The chemical problem at this site was one of mixed character. The target, a putative 3-methyladenine DNA glycosylase from an unclassified Cenarchaeum, presented greasy and aromatic side chains alongside arginines, lysines and glycine-containing loops. A binder had to cover that surface while compensating any polar groups it stripped of water. All structures and binding effects described here were computed, not measured.

Target sequence: MILPRKFYCNKTNLVATSLLGKRLVRTINNVKLSGIIQETEAYGHHDDPDSHAYNGRTNRNSPMFGEVGRVYVYFIYGMHYCFNVVCRAPDVMAGAVLIRSIKPEDGVSHMMANRKRETLTNLTDGPAKLTQSLRITTEQNNEDLTTYGTIHIEDANMAPQNIVRKSRVGVKSTIDWNFSCSF

Starting binder, a 67-residue helical miniprotein: MVKLTKKQKQFRDIIKILGFDMLEEVIEDKYKNGEISEEQYKEYKQIVKDLKKLKEEYGDDFWYLNQ

Structure prediction before any mutation:
């Protein structure tokens, strides 16, 4: 069942935790690619000095201030694409969750071809790896995750195991915003 | 006092999200695919090498150099 918009209308770190075990679905020319979310990283607004949104809205980070349940993709310094989900509590102006790792499920052979790899090992266990595998680029920016389109997130009826909370790499904040699990 | 170049700061920002290993993989892929020159490839490899040394030397303070 596709996750409704109200799922994304909650504290960003709670949504980040709740996304663990959900299915990310990418559809390309009627071919379904999917993976189970196993690592997320929350980015807030004024409560988060290390967020893109800390100092306010820009053209690049504009989706973080828009409708929850939409895609936010950016291309960092020309190196790779980062896939984010817009989510925040109703009284917060900006927020997003970076999807850092998925466990591949449907469409593995297409993912391997997209990355020019011949094995499952390390196919989608990083933010750039999963966007390469799923062919996610800025073309998906602002797409609505709550409708059946080229990309959505749905309930997989999976309970994540061994949830781990961590600080984000290279931040002074004491808030744990990185979440991971096993299955 | 350690001073980072603009490119070193950009690469540190990328490493914060990707980690060192994935950035190295991206650089290799870009070179293999003809997206960067041999000169750029050597430069990027050297930047990553230098940043690894700084991370070893400064530990967690690495993230705050030149802030």
């Amino acid at each position: 069942m596709i996750l409704p918009r109200k799922f994304y209308c909650n504290k960003t770190n709670l949504v980040a935790t709740s996304l663990l075990g959900k299915r990310l679905v990418r559809t390309i020319n009627n071919v379904k690619l999917s993976g189970i979310i196993q690592e997320t990283e929350a980015y807030g607004h004024h409560d988060d000095p290390d967020s893109h949104a800390y100092n306010g809205r820009t053209n690049r980070n504009s989706p973080m201030f828009g409708e929850v349940g939409r895609v936010y993709v950016y291309f960092i310094y020309g190196m790779h694409y980062c896939f984010n989900v817009v989510c925040r509590a109703p009284d917060v102006m900006a927020g997003a969750v970076l999807i850092r790792s998925i466990k591949p499920e449907d469409g593995v052979s297409h993912m391997m071809a997209n990355r020019k790899r011949e094995t499952l090992t390390n196919l989608t266990d990083g933010p750039a790896k999963l966007t390469q595998s799923l062919r996610i680029t800025t073309e998906q920016n602002n797409e609505d995750l709550t409708t059946y389109g080229t990309i959505h997130i749905e309930d997989a009826n999976m309970a994540p195991q061994n949830i781990v909370r961590k600080s984000r790499v290279g931040v002074k904040s004491t808030i744990d915003w990185n979440f991971s699990c096993s299955f | 006092m350690v001073k980072l170049t603009k490119k070193q700061k950009q690469f540190r920002d990328i490493i914060k999200i990707l980690g060192f290993d994935m950035l190295e993989e991206v650089i290799e892929d870009k070179y293999k695919n003809g997206e960067i020159s041999e000169e750029q490839y050597k430069e990027y490899k050297q930047i990553v090498k230098d940043l690894k040394k700084l991370k070893e030397e400064y530990g967690d303070d690495f993230w705050y150099l030149n802030q």

Each step changed the parent, meaning the best design up to that point. All changes were in the binder.

## Step 1: I17N, M22E, Q67N

I17, in helix 1, had packed against the target's P127 and hydrogen-bonded through its backbone to target R100. M22, in helix 2, had rested on target A128 and K129, while the terminal Q67 had no lasting contact. The variant's predicted grip was tighter, and it became the parent.

N17 kept the backbone bond but left target P127, which binder L18 picked up. E22 hydrogen-bonded to the backbone of target A128 and K129, and binder E25 and D29 gained salt bridges. The new polar network was a plausible cause, though no single change could be credited.

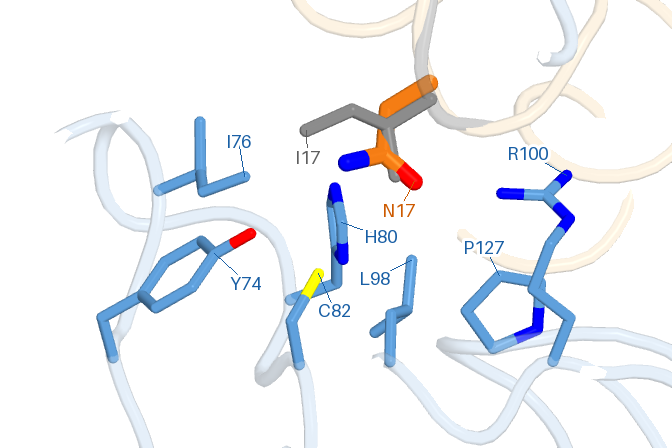
I17N near target H80, C82, R100 and P127, with the old side chain gray, the new one orange and target residues blue. Here and below, any dashes link polar atoms that lie close in one sampled model; the text counts only contacts that most of the models share.

## Step 2: E22D

E22 had lain against target G126, A128 and K129, bonding to the backbone of the latter pair. Between E22D and the parent, the predicted advantage went to the parent.

Aspartate formed a salt bridge with target K129 but lost the backbone bonds and packing. Those target residues sat at the start of a helix, where free amide groups welcome a carboxylate, and the shorter side chain probably could not reach them.

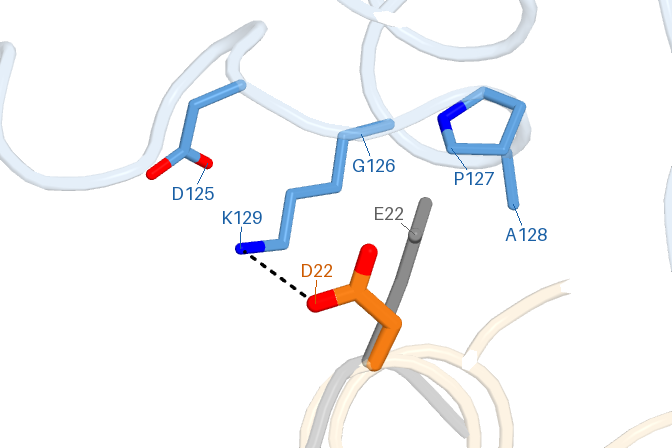
E22D beside target G126, A128 and K129.

## Step 3: D29S

D29, in helix 2, had formed salt bridges with target R115 and R117. In simulations, D29S was predicted to bind far less favorably than the parent and was dropped.

No reliable binding arrangement emerged. Serine, short and neutral, presumably could not replace a carboxylate facing arginines.

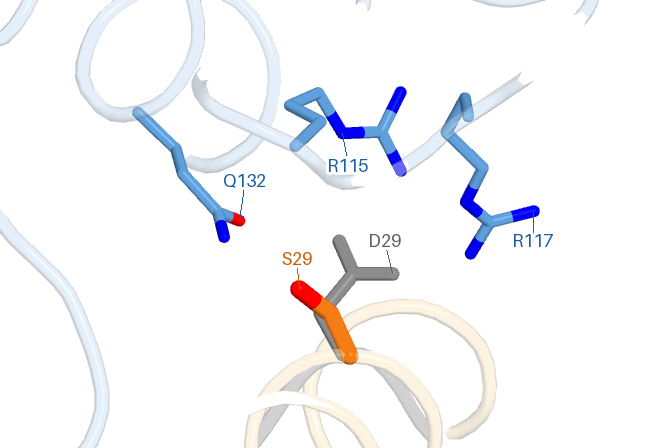
D29S overlaid on the parent's pose, near target R115, R117 and Q132.

## Step 4: D13N, K16N, E22R

In helix 1, D13 had packed against and hydrogen-bonded to target Y77, while K16 had paired with target D50 and touched G170. E22 had held the target's helix start. For this combination, predicted binding was much lower, and the parent stayed.

The variant had no trustworthy placement. Arginine near target K129 was a suspect, but this step could not separate the changes.

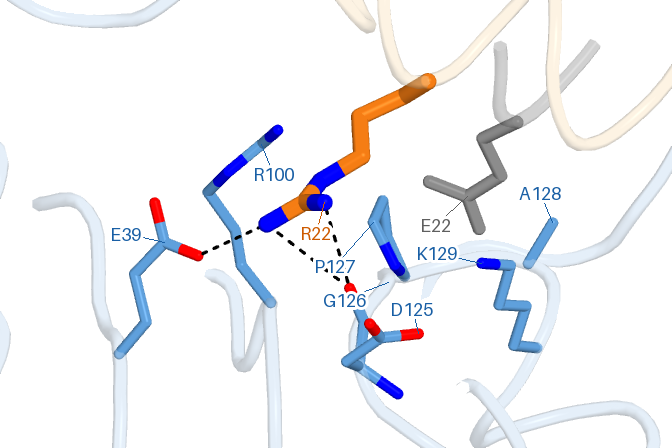
E22R near target R100, D125, A128 and K129.

## Step 5: E25N

E25, a helical turn from D29, had formed salt bridges with target R115, R117 and K129. When modelled, E25N hurt binding badly and was discarded.

The complex could not be placed with confidence. Asparagine gave up charge and reach, and it also suits helices poorly, so the loss need not have been purely electrostatic.

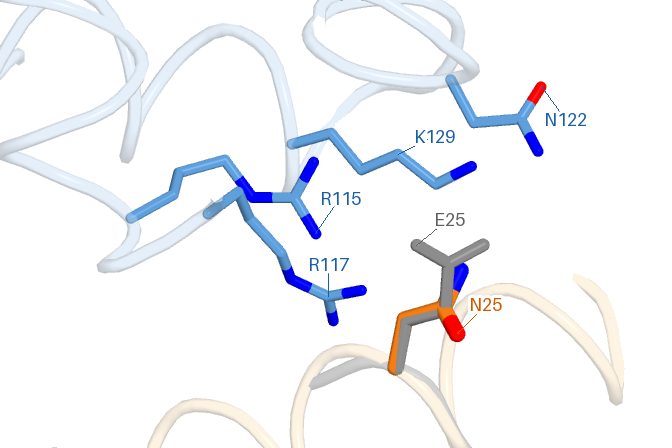
E25N overlaid on the parent's pose, near target R115, R117 and K129.

## Step 6: E22R

This time arginine alone replaced the glutamate bonded to the backbone of target A128 and K129. The prediction was that E22R bound far worse, so the parent remained.

Again there was no convincing pose, making this change sufficient to account for step 4. Arginine could not accept the backbone hydrogen bonds and probably met repulsion from the basic surroundings.

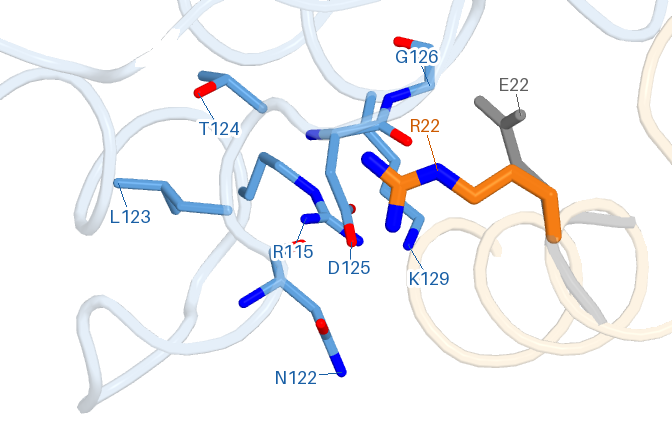
E22R overlaid on the parent's pose, near target R115, D125, G126 and K129.

## Step 7: E22L

Leucine replaced the same glutamate, which had both packed on and bonded to the target's helix start. The variant's computed grip was far looser, and E22 was kept.

No dependable pose was found. Nonpolar bulk was evidently insufficient in this parent. Together, the substitutions suggested that position 22 needed a hydrogen-bond acceptor with glutamate's reach.

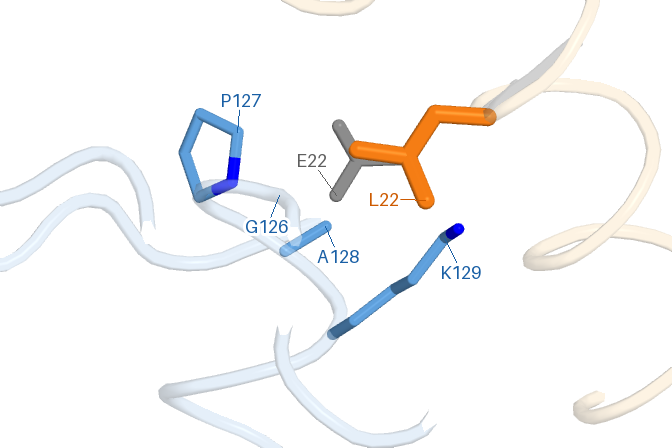
E22L overlaid on the parent's pose, near target G126, P127, A128 and K129.

## Step 8: Q10E, D13Q, K16H

Q10 and D13 had lain against target Y77, D13 also hydrogen-bonding to it, and K16 had paired with target D50. The computed comparison strongly favored the parent, which stayed.

The binder shifted. E10 and Q13 still touched target Y77, but without the hydrogen bond, and H16 turned to target R100 and V169. Binder N17 traded its backbone bond to target R100 for one to A128, and L18 left target H80 and P127. Helix 1 seemed to have been unseated, though by which change was unclear.

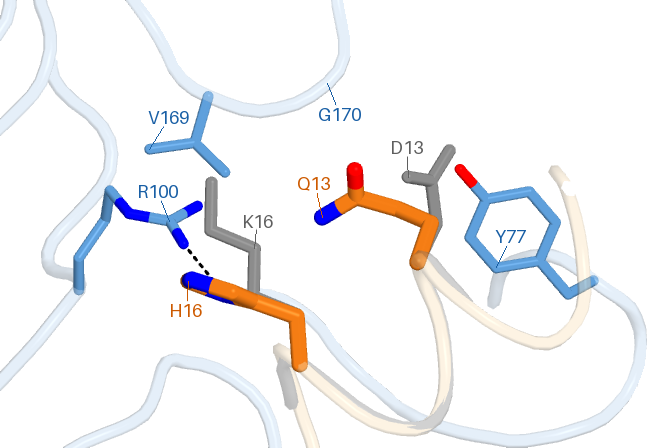
K16H and D13Q near target Y77, R100 and V169, with the old binder overlaid on the new pose.

## Step 9: L54I

L54, in helix 3, had made no persistent contact with the target. In simulations, L54I was predicted to bind more favorably, and it became the parent.

I54 made none either, so the contacts did not explain the gain. Altered packing within the binder was one possibility.

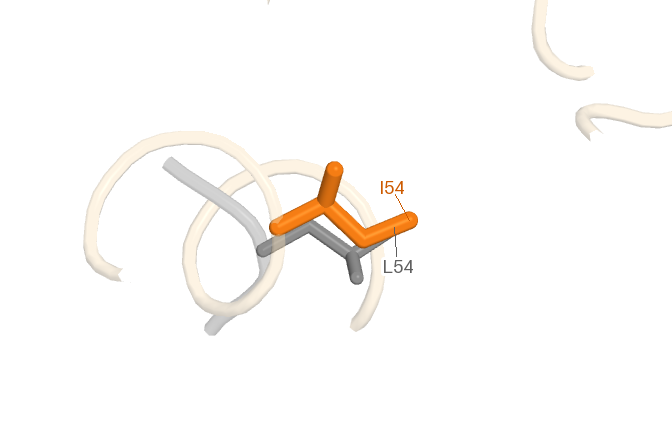
L54I, with no target residue close enough to be drawn.

## Step 10: Y64F

Y64, in helix 4, had packed on target K172 and hydrogen-bonded to its backbone. For Y64F, predicted binding was much lower, and tyrosine was retained.

Phenylalanine kept the packing but lost the bond. The likely cost was leaving a ring against that loop with no hydroxyl to satisfy its backbone.

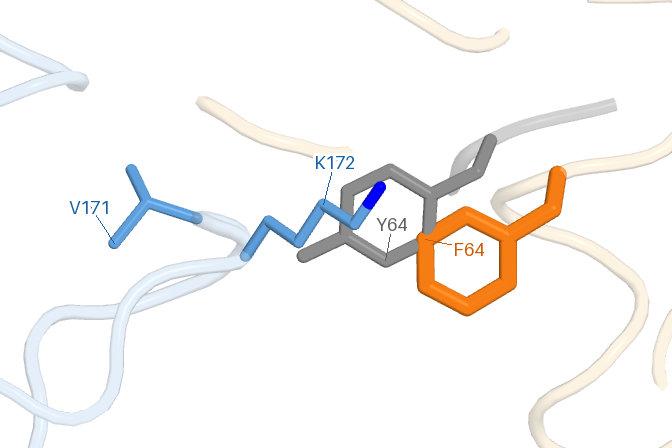
Y64F beside target V171 and K172.

## Step 11: N17I

N17 had hydrogen-bonded to target R100 through both backbone and side chain. Restoring isoleucine helped predicted binding, and this variant became the parent.

I17 kept the backbone bond and packed against target C82 and P127, while binder I14 regained target I76. Nonpolar packing apparently outweighed the side-chain bond, suggesting that step 1 had gained despite I17N.

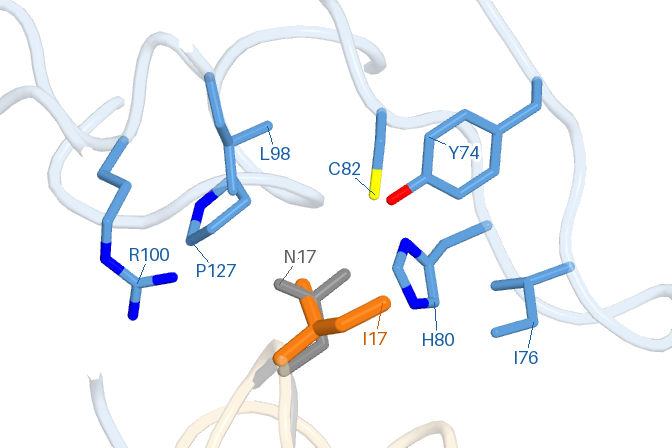
N17I among target I76, C82, R100 and P127.

## Step 12: V26R

V26, in helix 2, had only grazed target M79 and A128. The V26R variant was expected to bind far worse and was set aside.

It yielded no credible pose. Light contact need not mean spare room: arginine probably crowded the interface and brought positive charge near target K129.

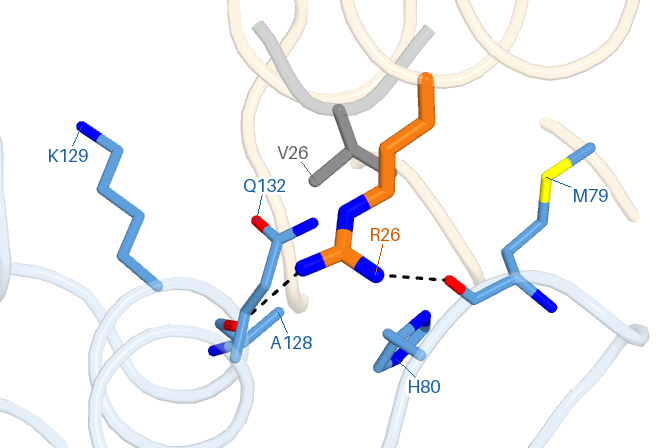
V26R near target M79, A128, K129 and Q132.

## Step 13: G19R, E25L, D61E

G19, in a loop, had no regular target partner. E25 had bridged target R115, R117 and K129, and D61, in helix 4, had brushed target K172. The variant's predicted grip was about the same, and the parent stayed.

L25 merely packed on target K129, and E61 made no lasting contact. R19 paired with target E41 and touched V169, though close to the like charge of R100. Its contacts may have offset the lost salt bridges, or leucine may have suited the helix better than asparagine had. Either way, E25 was replaceable in this combination.

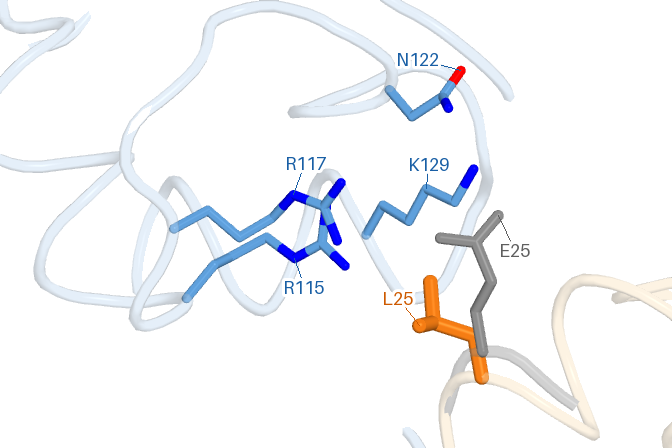
E25L near target R115, R117 and K129.

## Step 14: S37T, W63F, Y64E

S37, in a loop, had no sustained target contact. W63 had packed on target G170 and V171 and bonded to the G170 backbone, while Y64 had held target K172. Against the parent, the prediction was roughly a tie, and nothing was carried forward.

F63 kept only packing on target G170, which E64 just skimmed, and T37 remained uninvolved. Elsewhere, binder I14 gained target H80, and binder K32 bonded to the backbone of target K116. Whether these compensated was uncertain, but after Y64F the tie was surprising: the tyrosine's bond was not indispensable in every setting.

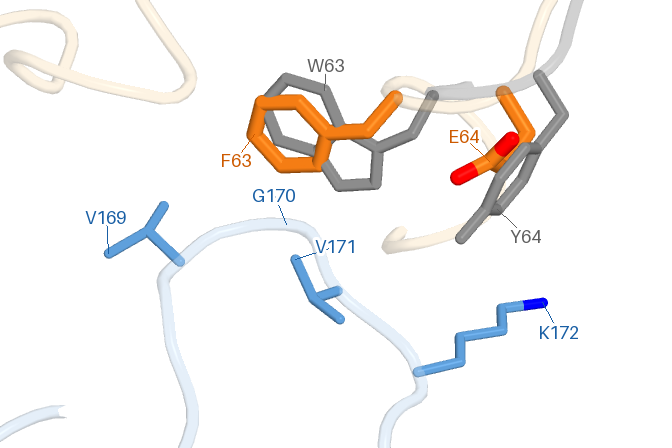
W63F and Y64E beside target G170, V171 and K172.

## Step 15: Q10I, K16A, L23Y

Q10 had packed on target Y77 and K16 on target V171, while L23, in helix 2, had lightly met target M79. In simulations, the variant was predicted to bind far less favorably and was dropped.

Its position on the target was unresolved. Lost packing in helix 1 or crowding by the tyrosine could each have been responsible.

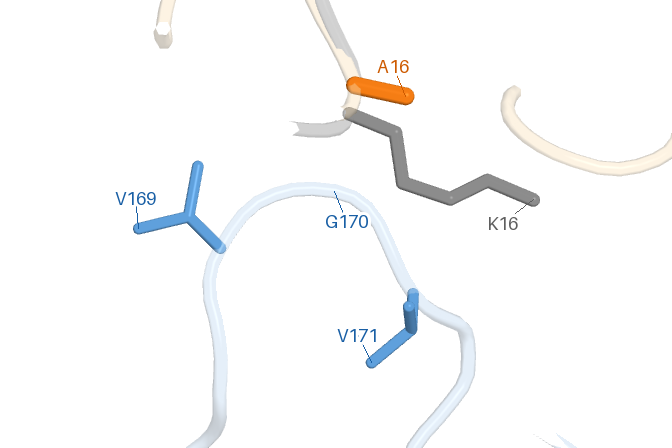
K16A near target V169, G170 and V171.

## Step 16: D13E, I14L, L18I

D13 had bonded to target Y77. I14 had covered target I76, Y77 and M79, and L18 target H80, P127 and A128. For these changes, computed binding was essentially steady, and the parent was kept.

L14 and I18 kept the same partners, while E13 touched target Y77 without the hydrogen bond. The nonpolar patch seemed tolerant of similarly sized aliphatic side chains.

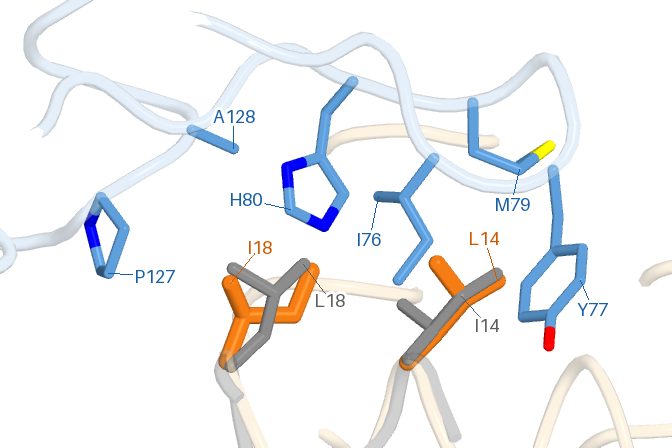
I14L and L18I against target I76, Y77, M79, H80 and P127.

## Step 17: N33D

N33, in helix 2, had rested against target K116. When modelled, N33D neither clearly helped nor hurt binding, and it was not adopted.

D33 formed a salt bridge with target K116. At the rim, that pairing probably gained little over solvation by water.

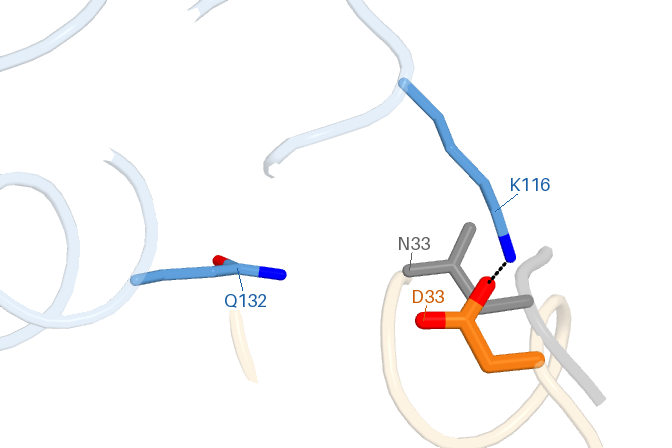
N33D near target K116 and Q132.

## The site as a whole

The best design came from step 11 and differed from the start by M22E, L54I and Q67N. It was predicted to bind far better than the starting binder, with a confidently modelled interface.

Final sequence: MVKLTKKQKQFRDIIKILGFDELEEVIEDKYKNGEISEEQYKEYKQIVKDLKKIKEEYGDDFWYLNN

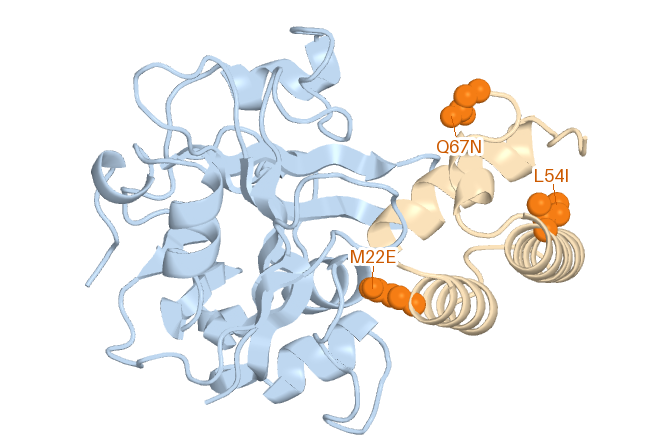
The whole final complex, with the target pale blue, the binder pale orange and side chains differing from the start as orange spheres.

The predictions favored aliphatic side chains at binder positions 14, 17 and 18, covering the target's I76, M79, H80, C82 and P127, with Q10 and D13 against target Y77. On helix 2 they favored glutamate at 22 for the target's A128 and K129 backbone, and acids at 25 and 29 facing its arginines. W63 and Y64 held the target's G170 to K172 loop, although they, like E25, could be replaced in combination with other changes. I54 was favored for reasons the contacts did not reveal.

The predictions argued against shortening E22 or making it basic or nonpolar, and against asparagine at 17 or 25, serine at 29, arginine at 26 and removing only the hydroxyl of Y64.